User: What surface does my nanobody cover on this phage tail assembly protein from Bradyrhizobium?

Target: MTKRVENVSEENKPETLAPYPLLKPIKSYGDEVRSILMRKPNGSDLLAIGNPVIFSPHIDPPRLEHDLSKVLQMVARISTPSIPSTSLAELDPQDIVGLAWHISPFFTPAR

Starting nanobody: QVQLQESGGGLVQAGGSLRLSCAASGGWLIAYNVAWFRQAPGKAREFAAGIAPAGGPTDYEDSVKGRFTISRDNAKNTMYLQMNSLKPEDTAVYYCAAYTRGYYGITRDEETIQYWGKGTQVTVSS

Modelled complex:
Amino acid sequence: MTKRVENVSEENKPETLAPYPLLKPIKSYGDEVRSILMRKPNGSDLLAIGNPVIFSPHIDPPRLEHDLSKVLQMVARISTPSIPSTSLAELDPQDIVGLAWHISPFFTPAR
Amino acid sequence: QVQLQESGGGLVQAGGSLRLSCAASGGWLIAYNVAWFRQAPGKAREFAAGIAPAGGPTDYEDSVKGRFTISRDNAKNTMYLQMNSLKPEDTAVYYCAAYTRGYYGITRDEETIQYWGKGTQVTVSS
């Protein structure tokens, strides 16, 4: 009797983004964090947090800006392992801006 | 998926100039780090120039600094490489590249590149 393989496969794992190396390490749950690893965001992440990207492609010059609060909430939601918002509040401002740009392509409209 | 297409390559005499263009579709270059890499015959592909998202900073490989200028036109979703004072050693296939990155700065490591163009030949004759 041939048993159907119940597939909890590696293919169900979300894709990850390249690690974001921090300029200035932070602490999360007592551990030093030197880089942030994130999974690819999905529709439920967008619905839960809102869009961290404010993109105006049709003005001159085009403008892409960020809601930095939503950036940090999104990073907290999609970081693996999870990094709480209180730890992310300790980030160097340049790292916050860098993370905003790092995740931006997932939150712009299709072209 | 971002698709990148280079143009503007060709044959030029030493001391001359060319302007390469890289037009993007399927995504918005304003949100990406973008770069030019080049591959001379028989050599590894190497970083030439890069520019951070929006109007961010630029970086240049030492052998092209002062001669090449990378720029972008976000309204046209296009990146440019202005190449002046060309030398025979600049002869290569030039590739447009796009990636996101961790820190707000420019990588020279091709392993981090997400999207590549098909390349355009630049030949500089003596």
């Amino acid at each position: 009797m041939t048993k159907r393989v119940e597939n909890v496969s590696e293919e169900n794992k979300p894709e990850t983004l390249a690690p974001y190396p921090l300029l200035k390490p932070i602490k999360s749950y007592g551990d030093e964090v030197r880089s942030i690893l994130m999974r690819k965001p999905n529709g439920s992440d967008l619905l839960a947090i809102g869009n961290p990207v404010i993109f105006s492609p049709h003005i001159d010059p085009p403008r892409l800006e960020h809601d930095l609060s939503k950036v940090l909430q999104m990073v907290a939601r999609i970081s693996t392992p999870s990094i709480p918002s209180t730890s992310l509040a300790e980030l160097d401002p340049q790292d916050i801006v860098g993370l905003a740009w790092h995740i931006s392509p997932f939150f712009t409209p299709a072209r | 998926q971002v698709q990148l297409q280079e143009s503007g390559g060709g044959l030029v005499q030493a001391g001359g100039s060319l302007r390469l263009s890289c037009a993007a579709s399927g995504g918005w270059l304003i949100a990406y780090n973008v770069a030019w890499f080049r591959q001379a015959p028989g050599k590894a592909r190497e970083f030439a120039a890069g520019i951070a998202p929006a109007g961010g900073p630029t970086d240049y490989e030492d052998s092209v600094k002062g001669r090449f200028t990378i720029s972008r036109d976000n309204a046209k979703n296009t990146m440019y490489l202005q190449m002046n004072s060309l030398k025979p050693e600049d002869t290569a296939v030039y590739y447009c590249a796009a990636y996101t990155r961790g820190y707000y700065g420019i990588t020279r490591d091709e392993e981090t590149i997400q999207y590549w163009g098909k390349g355009t030949q630049v030949t500089v004759s003596s």

Expert: It covers a largely nonpolar surface. In CDR1, W28 and I30 lie against the region around target F55, while A31 and Y32 meet target P105. CDR2 rests on target W101, and CDR3 reaches target W101, H102, P105 and L23. All structures and binding changes here are computed predictions, not observations. Numbering is sequential along each chain and follows no antibody scheme.

User: Choose one label for G27Q with P53Y: beneficial, detrimental or neutral.

Expert: Detrimental, as predicted, so the starting design stays. In CDR1, Q27 only grazes the target, much as glycine does. In CDR2, Y53 lies against target W101, which proline already covers. Binder W28 adds a contact with target T108, but the contacts do not explain the loss or show which mutation causes it.

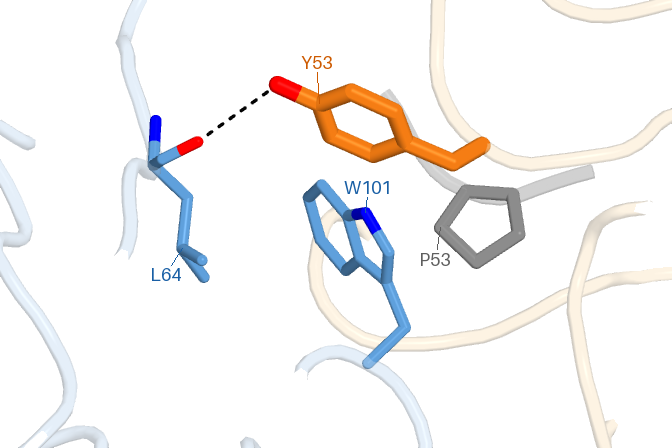
P53Y beside target L64 and W101, with the old side chain gray, the new one orange and target residues blue. The close-ups each come from a single predicted structure, whose polar contacts are dashed; some don't hold up in repeat predictions, and the text doesn't count them.

User: Does the Y103R variant lose or gain affinity relative to the best design so far?

Expert: Neither: predicted affinity is about the same, and the mutation is not kept. Arginine preserves this CDR3 position's contact with target L23 and adds target Y20, while binder T100 leaves target H102. Its long aliphatic stem may substitute for the ring.

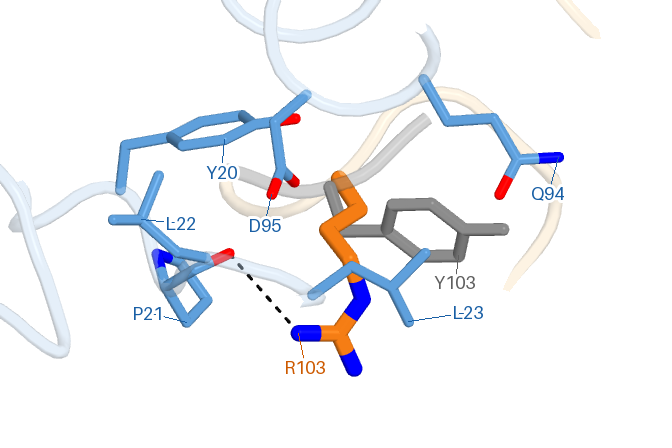
Y103R near target Y20, L23, Q94 and D95.

User: Would W28Y, P53Y and Y103S together be a step backward?

Expert: Yes, predicted binding worsens, and none is kept. Y28 still touches target F55 and R111 and lies against target P109, but loses target P57 and the hydrogen bond to the P109 backbone. Y53 stays on target W101, and S103 meets target Y20 and L23. Losing the indole is a plausible cause, though this design does not isolate it.

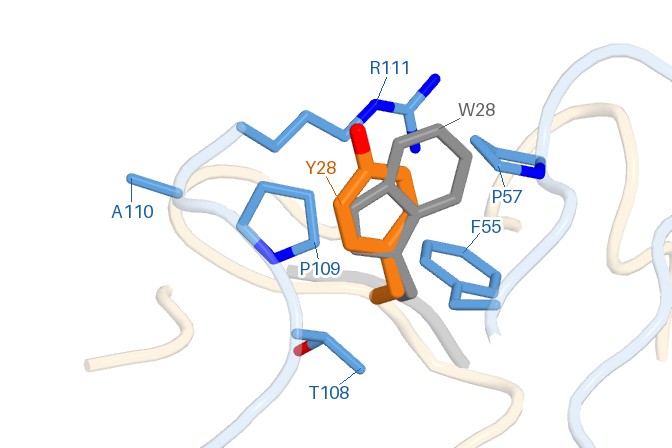
W28Y among target F55, P57, P109 and R111.

User: If the best design so far acquires G26K and Y32T, which way does binding move?

Expert: Sharply downward, the prediction says, so both are dropped. Beforehand, G26 grazes target R111 and Y32 rests on target P105. The mutant cannot be placed reliably, so its contacts are unknown. Lysine near an arginine, or the missing aromatic ring, could be responsible.

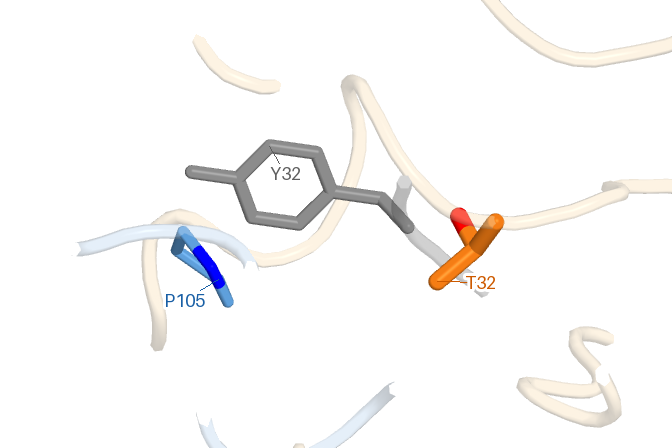
Y32T with target P105.

User: Is binding gained or reduced with Y32L alone?

Expert: Greatly reduced in the model, so tyrosine stays. Leucine still touches target P105, while binder T100 loses target H102. Aromatic faces stack well against proline rings, and a branched side chain may maintain the contact without matching that fit.

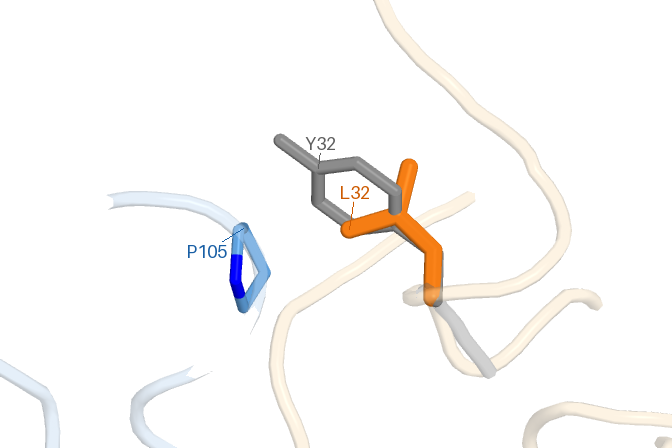
Y32L with target P105.

User: Does G102P leave affinity intact?

Expert: No, predicted affinity drops, and glycine stays. This CDR3 glycine only brushes target Y20 and P21, whereas proline settles against P21. The closer contact does not account for the loss; proline may restrict a backbone shape that the loop needs.

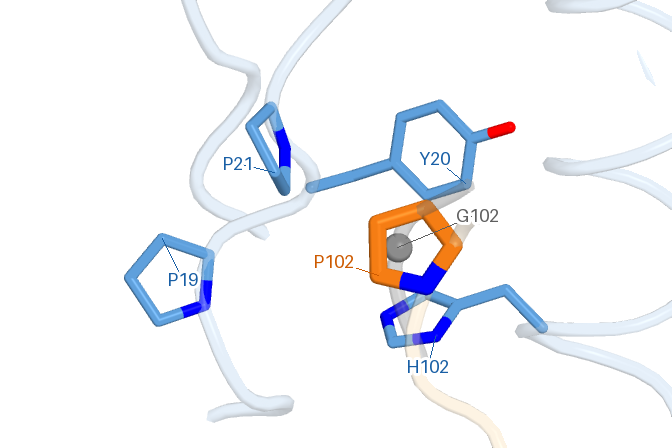
G102P near target P19, Y20, P21 and H102.

User: Is G102F beneficial, detrimental or neutral?

Expert: Detrimental by prediction, so it is discarded. F102 touches target G98, and its backbone hydrogen-bonds to target Y20. However, the nanobody shifts, separating its T100 from target H102 and its Y103 from target L23. Together with the proline result, this suggests that glycine's small size or flexibility matters here.

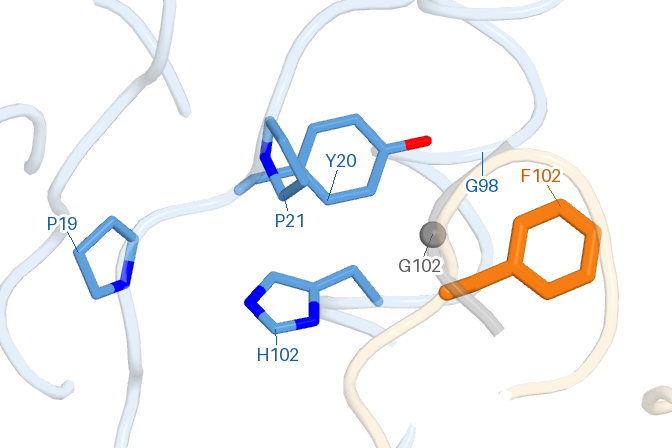
G102F near target Y20, P21, G98 and H102.

User: Does the W28K variant lose or gain affinity?

Expert: It loses a great deal of predicted affinity, so tryptophan stays. W28 lies against target F55, P57 and R111 and hydrogen-bonds to the backbone of target P109. Lysine yields no dependable bound structure. It probably cannot replace that broad ring, and it brings positive charge near an arginine.

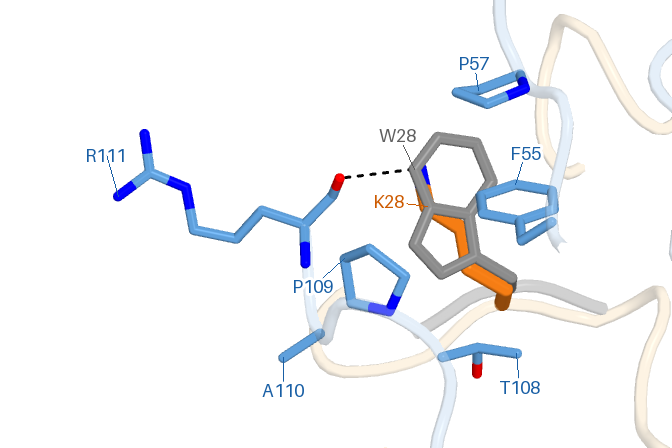
W28K with target F55, P57, P109 and R111.

User: Would R101G be a step backward for this binder?

Expert: No, it is a predicted step forward and becomes the best design so far. Arginine only skims target H102, while glycine lightly touches target Y20, G98, W101 and H102. Nearby, binder Y103 moves from target L23 to W101, and binder Y104 gains target Q94, although framework N74 loses target P62. Removing a bulky, little-used side chain may let CDR3 settle against the helix.

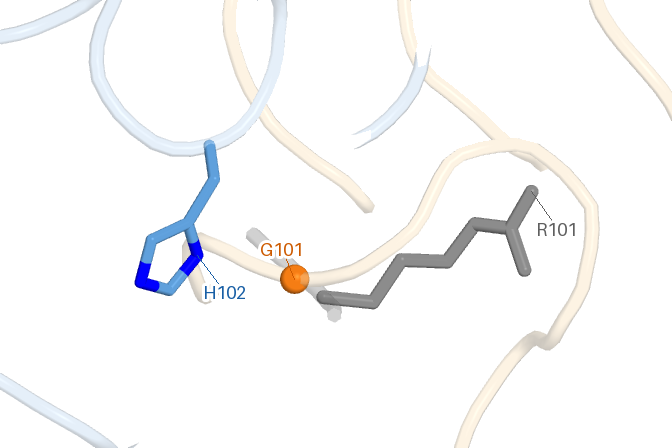
R101G beside target H102.

User: Suppose that design acquires T100H and G105Y. Which way does binding move?

Expert: Upward in the model, and both are carried forward. Where threonine touches target P105, H100 also reaches target L17 and F106 and hydrogen-bonds to the backbone of target H102. Its ring offers both a flat surface and polar nitrogens. Y105 meets target P21, where glycine has no steady partner. Either mutation could supply the gain.

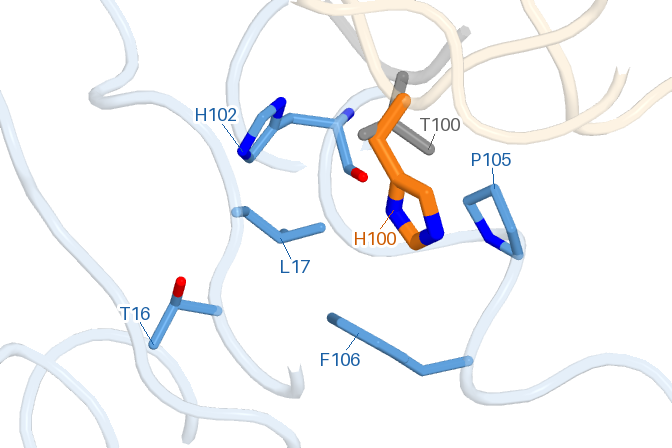
T100H among target L17, H102, P105 and F106.

User: Is binding gained or reduced with A31G, H100T and Y104P?

Expert: Heavily reduced, by prediction, and none is kept. A31 by now rests on target S104 and P105, whereas glycine only grazes target W101 and P105. T100 retains only target P105, and P104 gives up tyrosine's contacts with target Q94 and V97. The nanobody shifts, and its W28 loses the hydrogen bond to target P109. The damage cannot be assigned to one mutation.

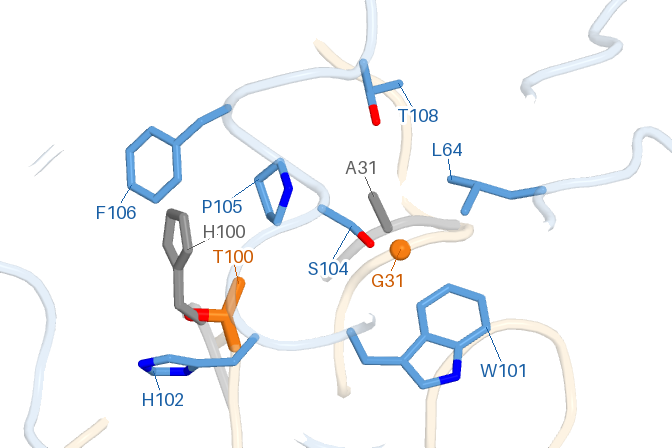
H100T and A31G near target W101, H102, S104, P105 and F106.

User: Do A31L, Y104N and I113V leave affinity intact?

Expert: No, computed affinity drops steeply, so all are rejected. L31 adds target L64 and T108. N104 trades tyrosine's packing for contact with target L23 and hydrogen bonds to target Y20 and the Q94 backbone. V113 brushes target K13, where isoleucine has no steady contact. The nanobody moves, and its I30 and A75 lose target P62. Leucine may wedge CDR1 out of place, but it is not tested alone.

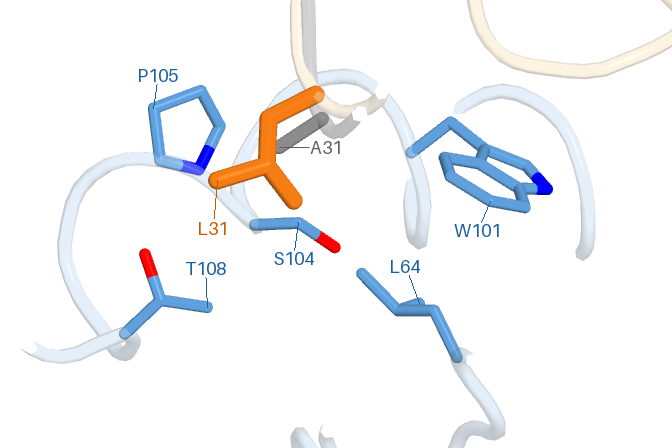
A31L among target L64, W101, S104, P105 and T108.

User: Which label fits G101P: beneficial, detrimental or neutral?

Expert: Strongly detrimental in the prediction, so glycine stays. In the best design so far, the G101 backbone hydrogen-bonds to target H102. Proline instead lies against target P105 and F106 in a shifted complex. Binder H100 loses both those partners and its hydrogen bond, although binder G102 now bonds to target H102. Proline's rigid ring and missing amide hydrogen probably force the loop to rearrange.

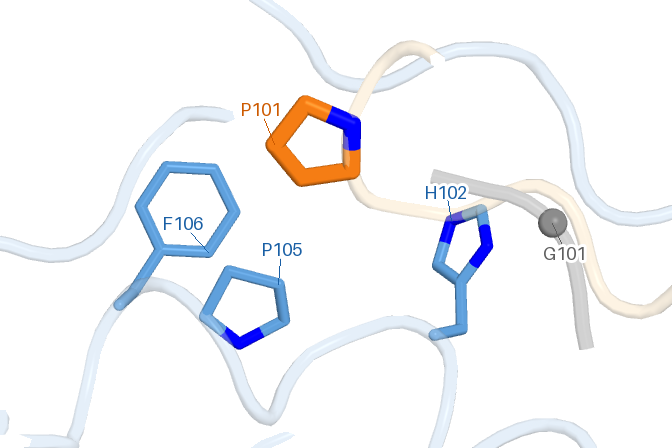
G101P near target H102, P105 and F106, with the old binder laid onto the new pose.

User: Does W28T lose or gain affinity against the best design so far?

Expert: It loses heavily in predicted affinity and is dropped. Threonine keeps target F55 and a hydrogen bond to the target P109 backbone, but loses target P57 and R111 as the nanobody shifts. Hydrogen bonding thus seems insufficient without tryptophan's broad surface.

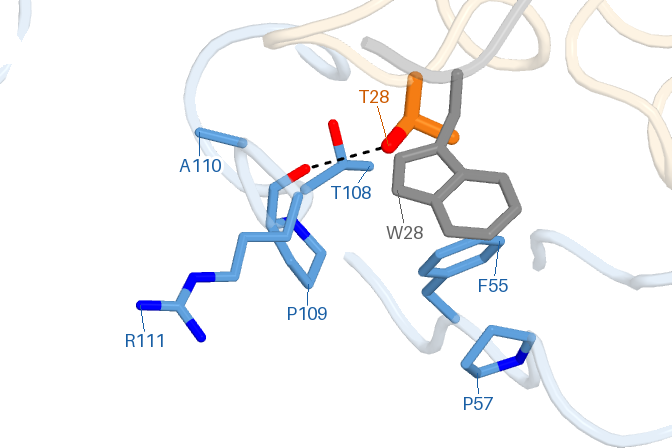
W28T among target F55, P57, P109 and R111.

User: Would V34M, G55D and Y103P be a step backward?

Expert: No, a step forward in the model, and all are carried on. Binder positions 34 and 55 have no steady target contact before or after. P103 keeps tyrosine's partner, target W101, and adds target G98. Binder Y104 exchanges target V97 for L23 and G98 and hydrogen-bonds to the target Q94 backbone. Proline may shape the loop favorably, though the other mutations could help indirectly.

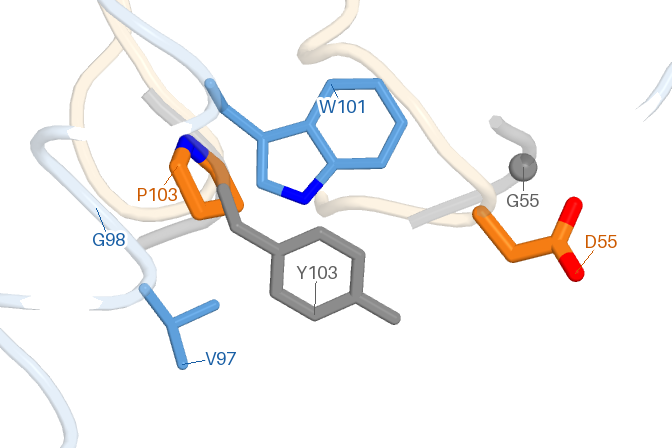
Y103P and G55D with target V97, G98 and W101.

User: If that design acquires P53F, H100I and I113W, where does binding go?

Expert: Far downward, as computed, so none is kept. Beforehand, P53 rests on target W101, H100 sits among target L17, P105 and F106, and I113 skims target K13. The mutant has no trustworthy placement, leaving the cause uncertain. Isoleucine cannot form histidine's side-chain hydrogen bond, and the larger rings may crowd the interface.

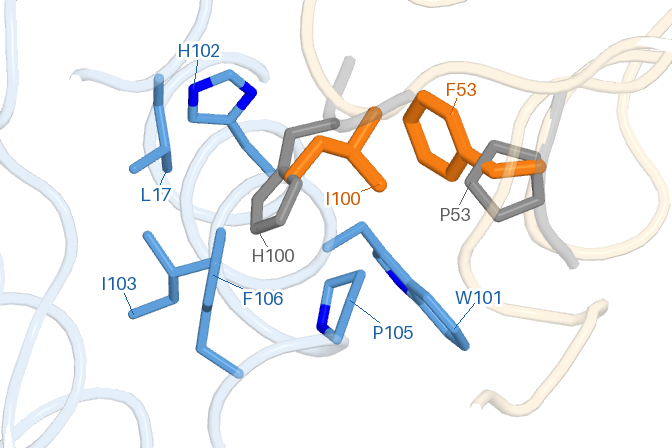
H100I and P53F with target L17, W101, H102, P105 and F106.

User: Is binding gained or reduced with I30W and A31F?

Expert: Predicted binding is greatly reduced, and both are discarded. I30 fits against target F55, P62 and L64, and A31 against target S104 and P105. No reliable complex emerges with the aromatic replacements, perhaps because there is too little room for them.

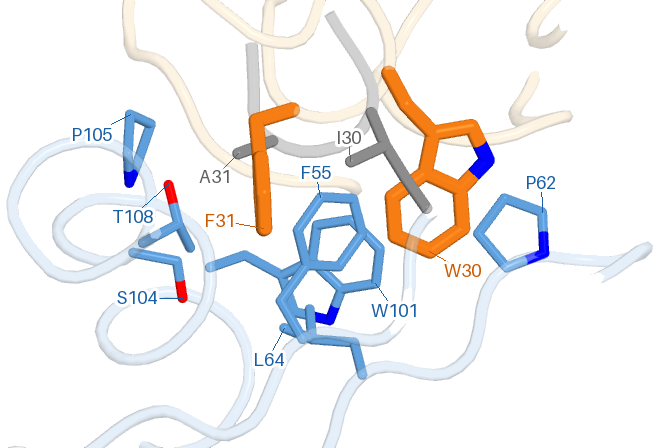
A31F and I30W with target F55, P62, L64, S104 and P105.

User: Which design is best overall, and what does this target want from a binder?

Expert: The best carries V34M, G55D, T100H, R101G, Y103P and G105Y. It is predicted to bind far better than the start, with a confidently modelled interface.

Final nanobody: QVQLQESGGGLVQAGGSLRLSCAASGGWLIAYNMAWFRQAPGKAREFAAGIAPADGPTDYEDSVKGRFTISRDNAKNTMYLQMNSLKPEDTAVYYCAAYHGGPYYITRDEETIQYWGKGTQVTVSS

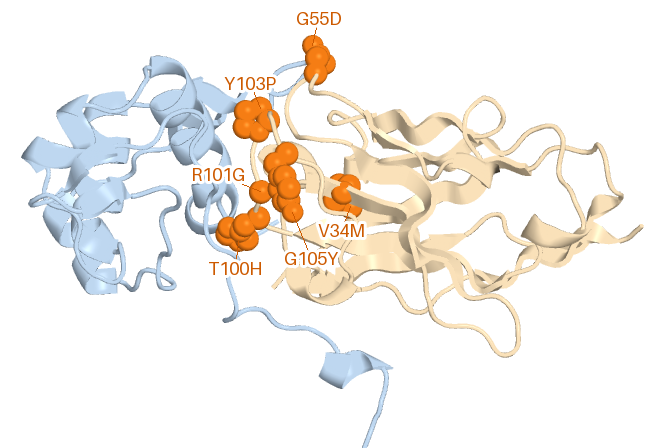
The whole final complex, with the target pale blue, the binder pale orange and side chains that differ from the start as orange spheres.

In CDR1, the predictions favor tryptophan at 28 for broad packing around target F55 and a hydrogen bond to the target backbone, and an aromatic ring at 32 against target P105. Combined mutations suggest keeping a medium aliphatic side chain at 30, alanine at 31 and, in CDR2, proline at 53 against target W101.

In CDR3, they favor a loop that fits closely along the target helix, with glycines at 101 and 102. Histidine at 100 and tyrosine at 104 each combine packing with a hydrogen bond to the target backbone, and proline at 103 rests on target G98 and W101, though support for these comes from combined mutations. Binder Q114, Y115 and W116 also contact the target's N-terminal stretch, where binder R45 and E111 form salt bridges with target E11 and K13, respectively; no mutation tests these positions.

The predictions argue against shrinking binder W28 or Y32, adding bulk at 30, 31 or 53, and putting proline or large side chains at 101 or 102. They also caution against new contacts that come at the cost of displacing established ones.